User: The target is ribonuclease VapC from Ancylobacter: MRLYWDTNTFIRMVETGDIVGQQLGRLLTRALDGRASIVTSELTLAELLVEPLRRQDDELLDAYRDLFTAASRIDIAVVDRPVPLATAQIRADHAPTKLPDAIHVATAELAACTHFVSADRRLPPRPLLRRVSLDVESLTILAEDEY

The starting minibinder is: MTKAERLSDLLEAYIHTSKFYVKVFKYNVDRKIKNLSDDDREWIRSYGQDLIDLFEDIIKLAEKVKKTKKELGIEN

Predicted complex (target, then binder):
């Protein structure tokens, strides 16, 4: 099971301090055992750091920079040529899809992700990519499917 | 990769993730407890810091065990 996490999913895990964020943290811990894979994009880092940089929140900057290292066991996909090409096709097929959203979806598909973990209901539906909502029930079911 | 190398990699990943959990807790705790009494806030901060310090000591011990095994040549 390969789980793509978008920017808001990381914000939920790190910054919100709620039960859903705690469930996301447990999924991260399960990835250490190899029972699941967590995938994201280098774009996610660019999106995550904007507000902490603006606020000069050094503790949050440090946390996000540490999270985006090889030791985290998160697969961080580069934004190489296949990504913009797939992104353009998604946006051509679904005109309302904004560029960052299309990059995340393209990256998830190119990495063979099975699930897209996101609060964003506006994402274009994809046949091989199941969106998982950021709520207690959806994340509990996702954790049970790992077995 | 050998069994020892897989365990060493796993230990390092757990150490890294554990340090990350400590950062997340520290980032959020004050906001979550802001409406409690001063005494309850101080207790939670103090007890939480004691747990974090113990956990960091456990991490340091795990790192020392790894270093000692490498120095003795028993790391496979």
């Amino acid at each position: 099971m390969r789980l793509y996490w978008d920017t808001n999913t990381f914000i939920r895990m790190v910054e919100t301090g709620d039960i859903v964020g705690q469930q996301l943290g447990r999924l991260l811990t399960r990835a250490l055992d190899g029972r699941a894979s967590i995938v994201t994009s280098e774009l996610t880092l660019a999106e995550l750091l904007v507000e902490p940089l603006r606020r000069q929140d050094d503790e949050l900057l440090d946390a996000y920079r540490d999270l985006f290292t090889a030791a985290s066991r998160i697969d961080i996909a580069v934004v190489d040529r296949p990504v913009p090409l797939a992104t353009a096709q998604i946006r051509a097929d679904h005109a309302p899809t904004k560029l960052p959203d299309a990059i995340h979806v393209a990256t998830a598909e190119l990495a063979a992700c099975t699930h897209f973990v996101s609060a964003d209901r506006r994402l274009p539906p994809r046949p091989l990519l199941r969106r998982v909502s950021l709520d207690v029930e959806s994340l509990t079911i996702l954790a049970e499917d790992e077995y | 990769m050998t069994k020892a190398e897989r365990l060493s990699d796993l230990l390092e990943a757990y150490i890294h993730t554990s340090k990350f959990y400590v950062k997340v807790f520290k980032y959020n705790v004050d906001r979550k407890i802001k409406n409690l009494s001063d005494d309850d806030r101080e207790w939670i901060r103090s007890y939480g810091q004691d747990l974090i310090d113990l956990f960091e000591d456990i991490i340091k011990l795990a790192e020392k065990v790894k270093k000692t095994k490498k120095e003795l040549g028993i790391e496979n």

Expert: All structures and effects discussed here are computed predictions, plausible but unverified by measurement.

User: If H16L and Y27N are the only differences from the starting binder, our baseline, does binding stay the same?

Expert: No, predicted binding drops sharply. In the baseline, binder H16 hydrogen-bonds to the backbone of target D66, while binder Y27 bonds to target D57 and rests against E15 and L60. The variant cannot be placed reliably, and neither replacement can be blamed alone.

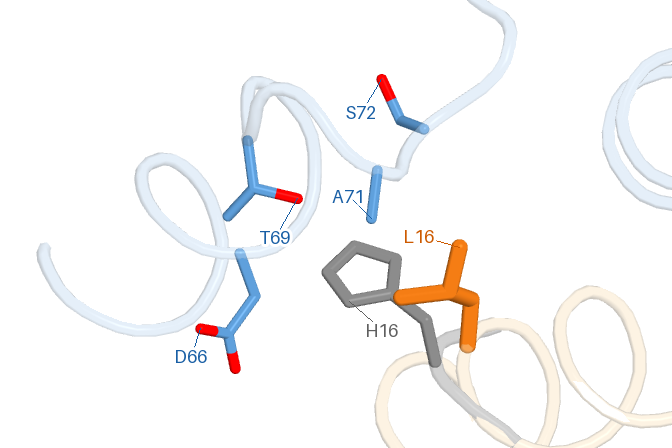
H16L near target D66, T69, A71 and S72, with the old side chain gray, the new one orange and target residues blue. In every panel, a dashed line is a polar contact in that particular model; the description keeps to bonds found in a majority of the models.

User: Are D9G and Y21P together deleterious to binding?

Expert: Yes, severely so in the model, which finds no dependable bound arrangement. Binder D9 normally bonds through its backbone to target R73, and binder Y21 to target G25, R26 and T29. Glycine and proline both tend to destabilize helices, so the binder's first helix may suffer.

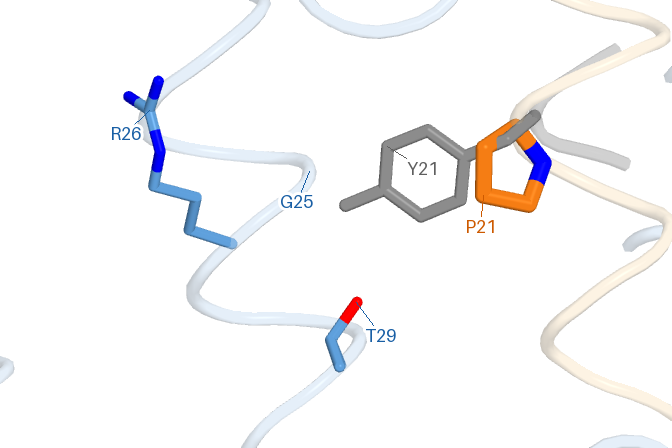
Y21P beside target G25, R26 and T29.

User: Describe how the H16S and Y21L variant binds compared with the baseline.

Expert: It is predicted to bind about equally, so the baseline stays. Both positions lose their hydrogen bonds: the serine only grazes target T69 and A71, and the leucine target G25 and T29. New packing of binder T17 against target L28 may partly compensate.

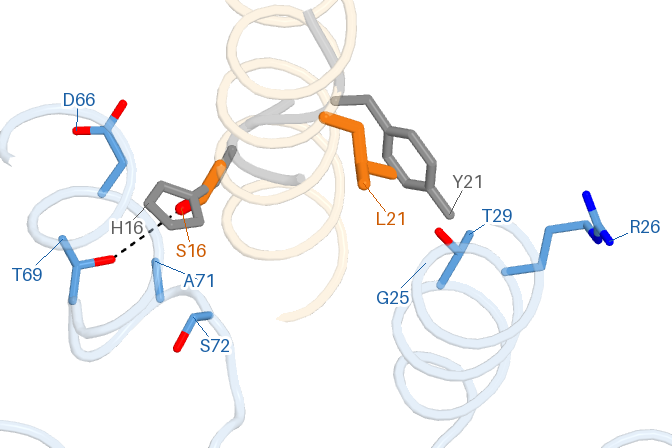
H16S and Y21L with target G25, R26, T29, D66, T69, A71 and S72.

User: Can T17V with V24D be regarded as beneficial?

Expert: No, the pair is predicted to be highly detrimental, leaving the binder's placement uncertain. In the baseline, binder T17 touches target L32 and binder V24 touches target V14. Burying a charge against that nonpolar valine is probably costly, though this trial does not isolate it.

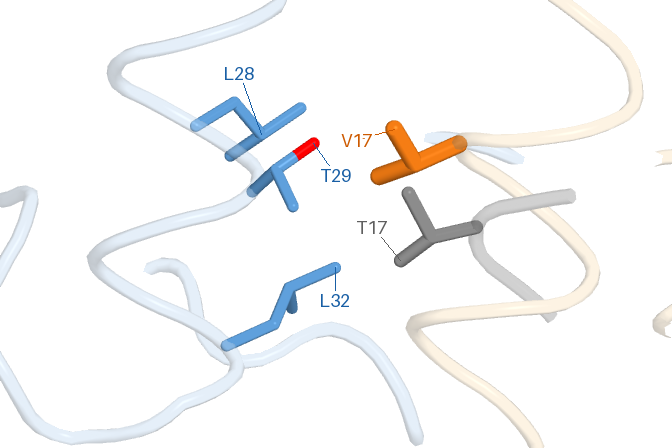
T17V near target L28, T29 and L32.

User: How do A13S and K19F look for binding?

Expert: Promising: modelled binding improves, and both enter the baseline. Binder S13 keeps the alanine's packing against target R73 and adds hydrogen bonds to that residue and the backbone of target A71. Binder position 19 has no lasting target contact either way, which points toward the serine without proving it responsible.

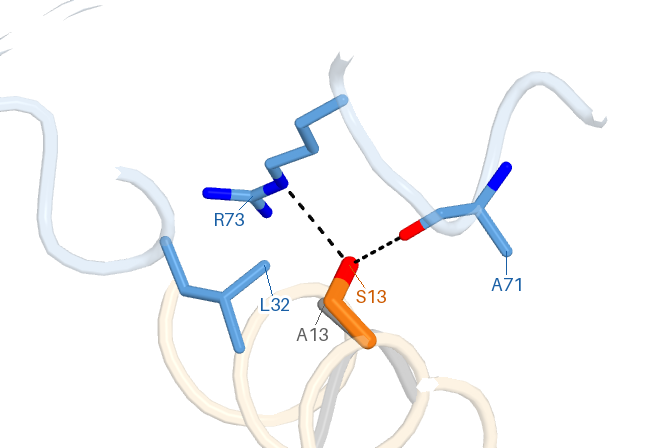
A13S among target L32, A71 and R73.

User: With S13L as the only difference from this baseline, does binding remain the same?

Expert: No, it is expected to fall steeply. Leucine touches target L32, S72 and R73 but cannot make the serine's side-chain hydrogen bonds. Binder L10 also loses target L32, and binder H16 loses target D66, suggesting that the extra bulk displaces the helix.

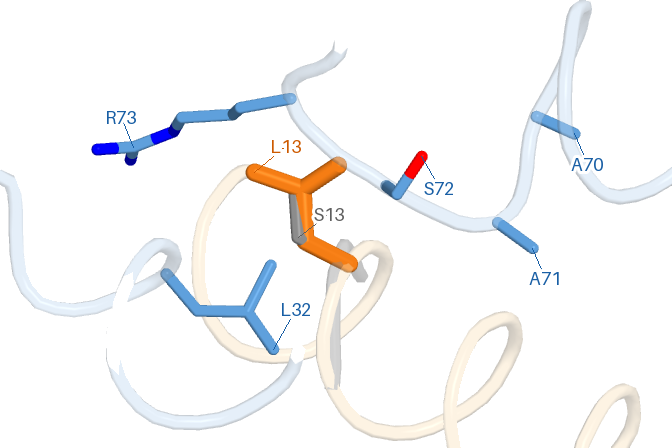
S13L with target L32, A70, A71, S72 and R73.

User: Is N28K deleterious?

Expert: Yes, strongly, according to the prediction, and no credible complex emerges. Binder N28 hydrogen-bonds to the target backbone at V14 and G17. Its short amide can both donate and accept hydrogen bonds, a fit that long, charged lysine probably cannot reproduce.

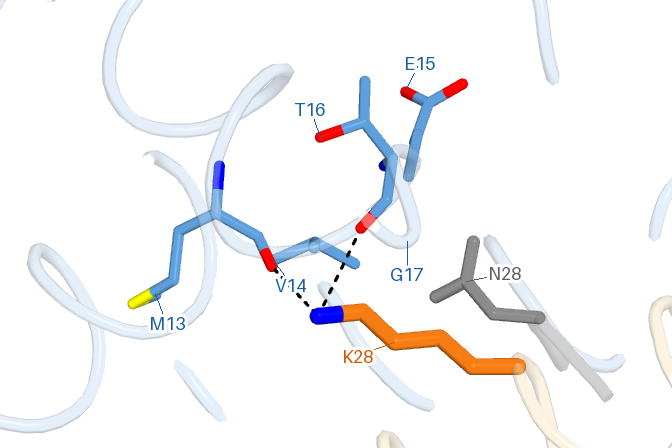
N28K beside target M13 through G17.

User: How does a variant with K23Y and W43M compare with the baseline?

Expert: It is predicted to bind far more weakly, with no settled position on the target. Binder K23 ordinarily forms salt bridges with target D62 and D66, which tyrosine cannot do. W43, on the binder's second helix, lies against target G17 and D18 and bonds to the latter's backbone. Either loss could matter.

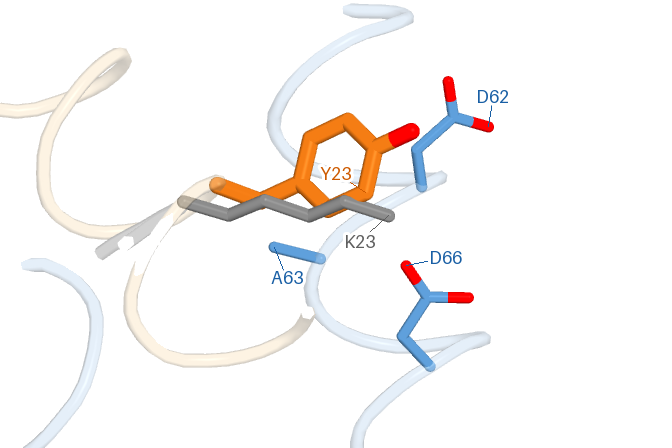
K23Y near target D62, A63 and D66.

User: Can L10I be considered beneficial?

Expert: No, the computed effect is very detrimental. Binder L10 leans on target L32, whereas the variant has no trustworthy docked structure. Isoleucine branches closer to the backbone and may fit the helix less well, but the contacts do not explain so large an effect.

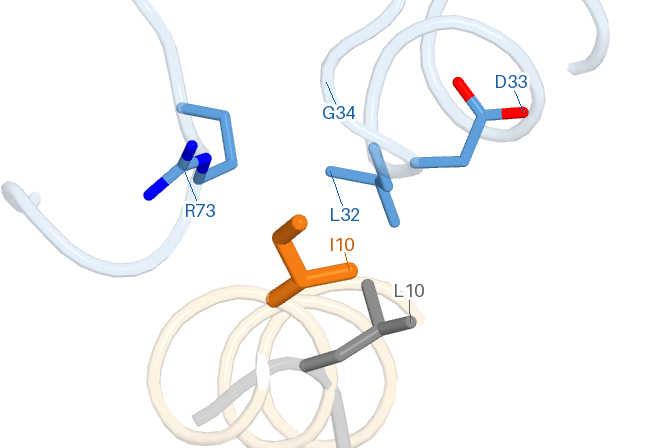
L10I with target L32, D33, G34 and R73.

User: How do S13A and W43Y look?

Expert: Poor; predicted binding deteriorates. Alanine gives up the hydrogen bonds to target A71 and R73, and tyrosine fails to keep the tryptophan's hold on the target loop at G17 and D18. Binder Y14 also loses its bond to target D33. The two effects cannot be separated.

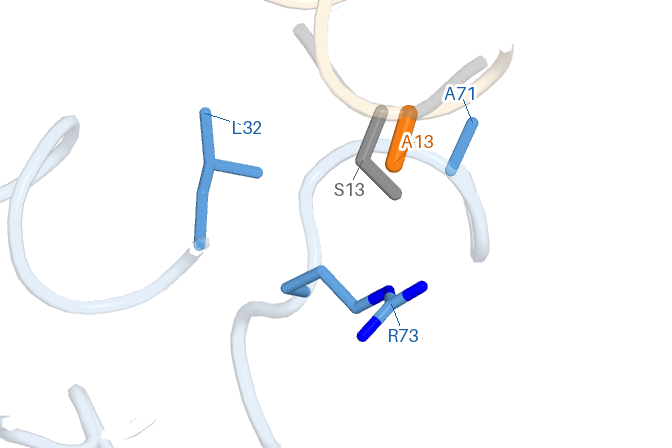
S13A beside target L32, A71 and R73.

User: If Y14K and Y21L are the only differences, is binding unchanged?

Expert: No, it increases greatly in the model, and both join the baseline. Binder K14 still lies against target L32 and turns the hydrogen bond with target D33 into a salt bridge. Binder L21 sheds the tyrosine's hydrogen bonds but stays against target G25, while binder T17 and L54 gain packing on target L28 and T29, respectively. Charge pairing and a closer fit may both contribute.

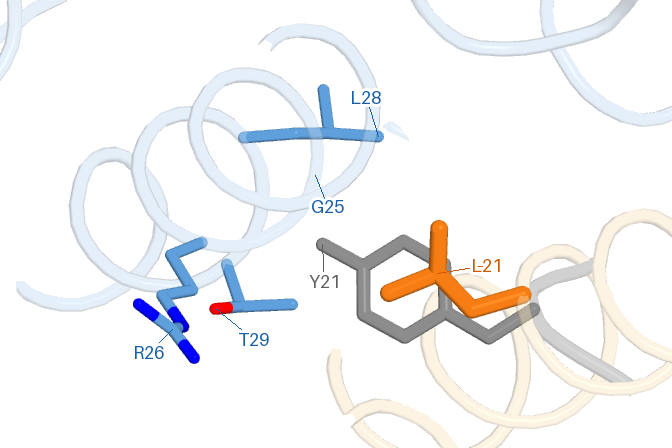
Y21L near target G25, R26, L28 and T29.

User: Is Y47L deleterious to binding?

Expert: Yes, the predicted loss is large. Either side chain at this second-helix position touches target Q22, so the local contacts offer little explanation. Elsewhere, hydrogen bonds disappear between binder H16 and target S72, and between binder K32 and the backbone of target G17.

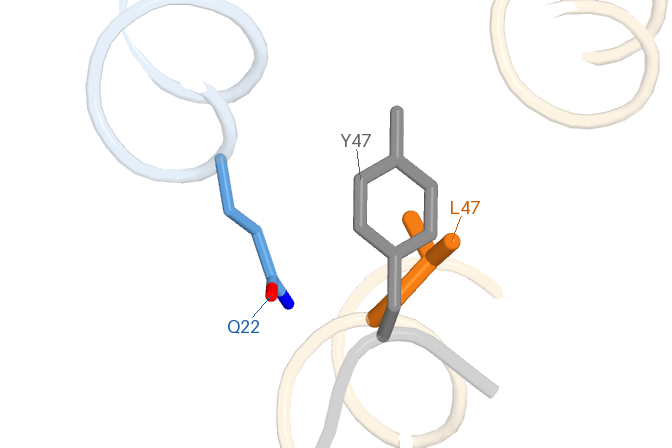
Y47L beside target Q22.

User: Describe how the R31P variant binds relative to the baseline.

Expert: It is expected to bind much more weakly. Binder R31 forms a salt bridge with target D57, while proline makes no persistent contact. Lacking a backbone amide hydrogen, proline may also distort this end of the first helix.

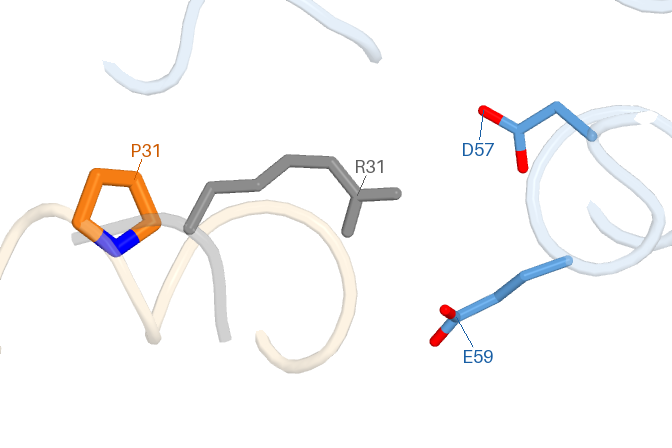
R31P near target D57 and E59.

User: Can H16W be regarded as beneficial for engaging the target?

Expert: No, it is modelled as detrimental. Tryptophan packs against target D66, L67, A71 and S72 but lacks the histidine's hydrogen bonds. Binder S13 loses its bond to target A71, and binder F20 loses target M13 and L28. Since serine is tolerated here alongside Y21L, crowding may matter more than the missing histidine bonds.

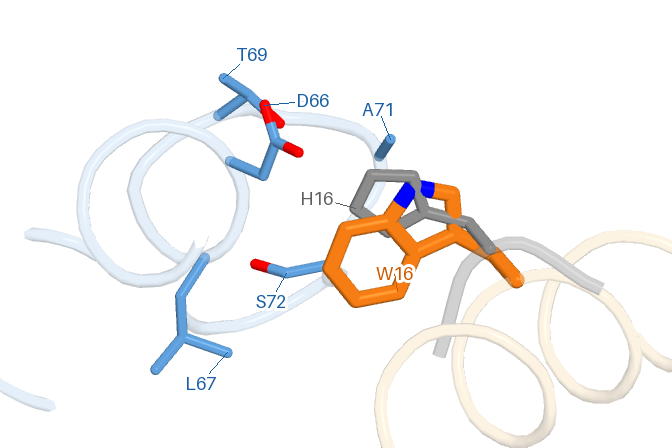
H16W among target D66, L67, T69, A71 and S72.

User: How do L21H and Y47M look for binding?

Expert: Unfavorable, as computed binding declines. Histidine adds hydrogen bonds to target T29 and the backbone of target G25, and methionine keeps the contact with target Q22. These contacts do not account for the decline, though new hydrogen bonds need not repay the cost of removing polar groups from water.

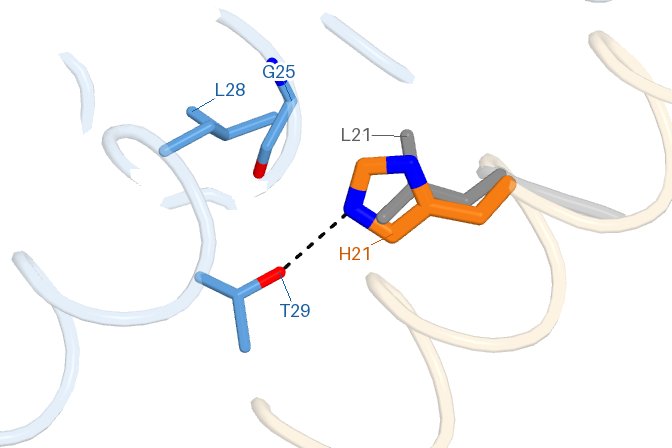
L21H with target G25, L28 and T29.

User: If L72E is the sole difference, does binding remain the same?

Expert: No, predicted binding increases, and L72E joins the baseline. Neither residue at this second-helix position steadily touches the target, and the only contact gained is binder Y27 packing against target D57. The benefit may be indirect; its cause is unclear.

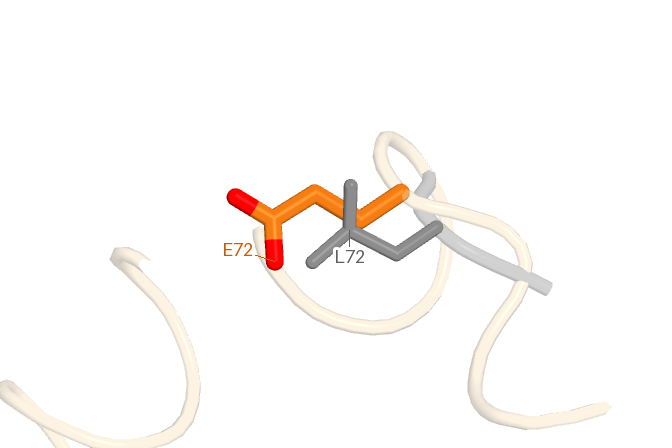
L72E, with no target residue close enough to draw.

User: Is F20W deleterious?

Expert: No, it is predicted to be about neutral, and the baseline keeps F20. Both rings nestle against target M13, V14, L28 and L67. Tryptophan adds a hydrogen bond to the backbone of target A63, perhaps offset by packing lost at binder H16 and L21.

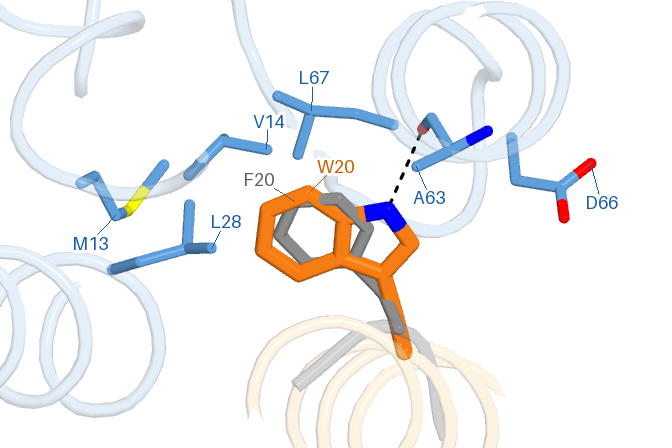
F20W among target M13, V14, L28, A63, D66 and L67.

User: How does the K14N and D50Q variant bind compared with the baseline?

Expert: Far more weakly, the model predicts. Binder K14 and D50 form salt bridges with target D33 and R26, respectively, and the neutral amides lose both. Asparagine scarcely reaches target L32 and D33, while glutamine still contacts target Q22 and R26. Lost charge pairing is a likely cause, with each replacement's share unknown.

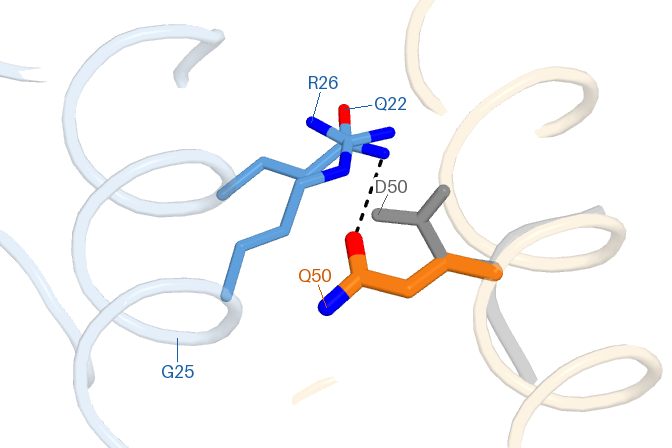
D50Q near target Q22, G25 and R26.

User: Can Y47R be counted as beneficial?

Expert: No, it is expected to be detrimental. Arginine keeps the contact with target Q22, but binder K23 loses its salt bridge to target D62, and binder N28 its bond to target G17. Leucine and methionine variants also fare worse, so the aromatic ring may help position the binder.

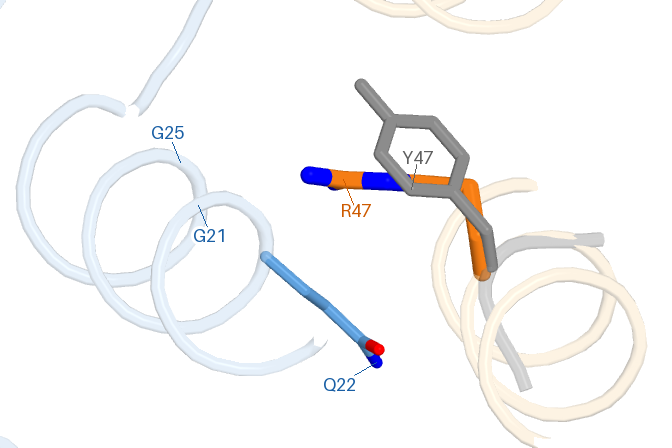
Y47R beside target G21, Q22 and G25.

User: Which design is best overall?

Expert: The baseline carrying A13S, Y14K, K19F, Y21L and L72E, which is predicted to bind far better than the start, with a confidently modelled interface.

Its sequence is: MTKAERLSDLLESKIHTSFFLVKVFKYNVDRKIKNLSDDDREWIRSYGQDLIDLFEDIIKLAEKVKKTKKEEGIEN

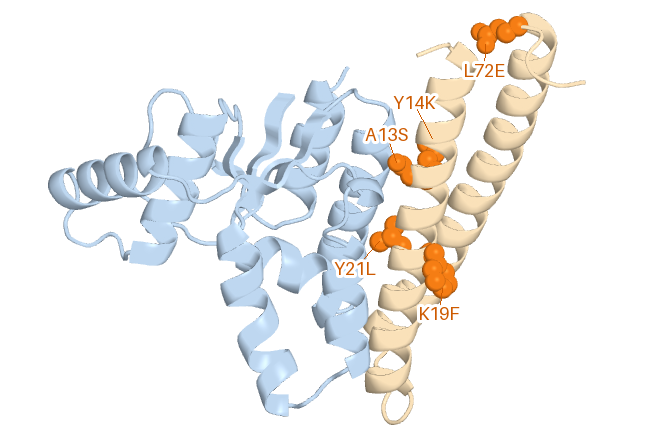
The final complex, with the target pale blue, the binder pale orange and side chains that differ from the start as orange spheres.

User: What does this target want from a binder?

Expert: The predictions favor a helix that lays binder L10, T17, F20, L21 and V24 along target V14, G25, L28, L32 and their neighbors, with tryptophan also tolerated at binder position 20. Around that strip, they favor compact hydrogen-bonding residues, binder S13, H16 and N28, that reach the target backbone. Complementary charges line the edges: binder K14, K23 and R31 face target acids, and binder D50 faces target R26. On the binder's second helix, aromatic W43 and Y47 are preferred against the target's G17 loop and Q22. Several of these preferences rest on paired replacements.

The predictions argue against proline in the first helix, bulky residues at binder positions 13 and 16, isoleucine at 10, lysine at 28, losing the ring at 47 and, less certainly, adding a charge at 24 or removing the salt bridges.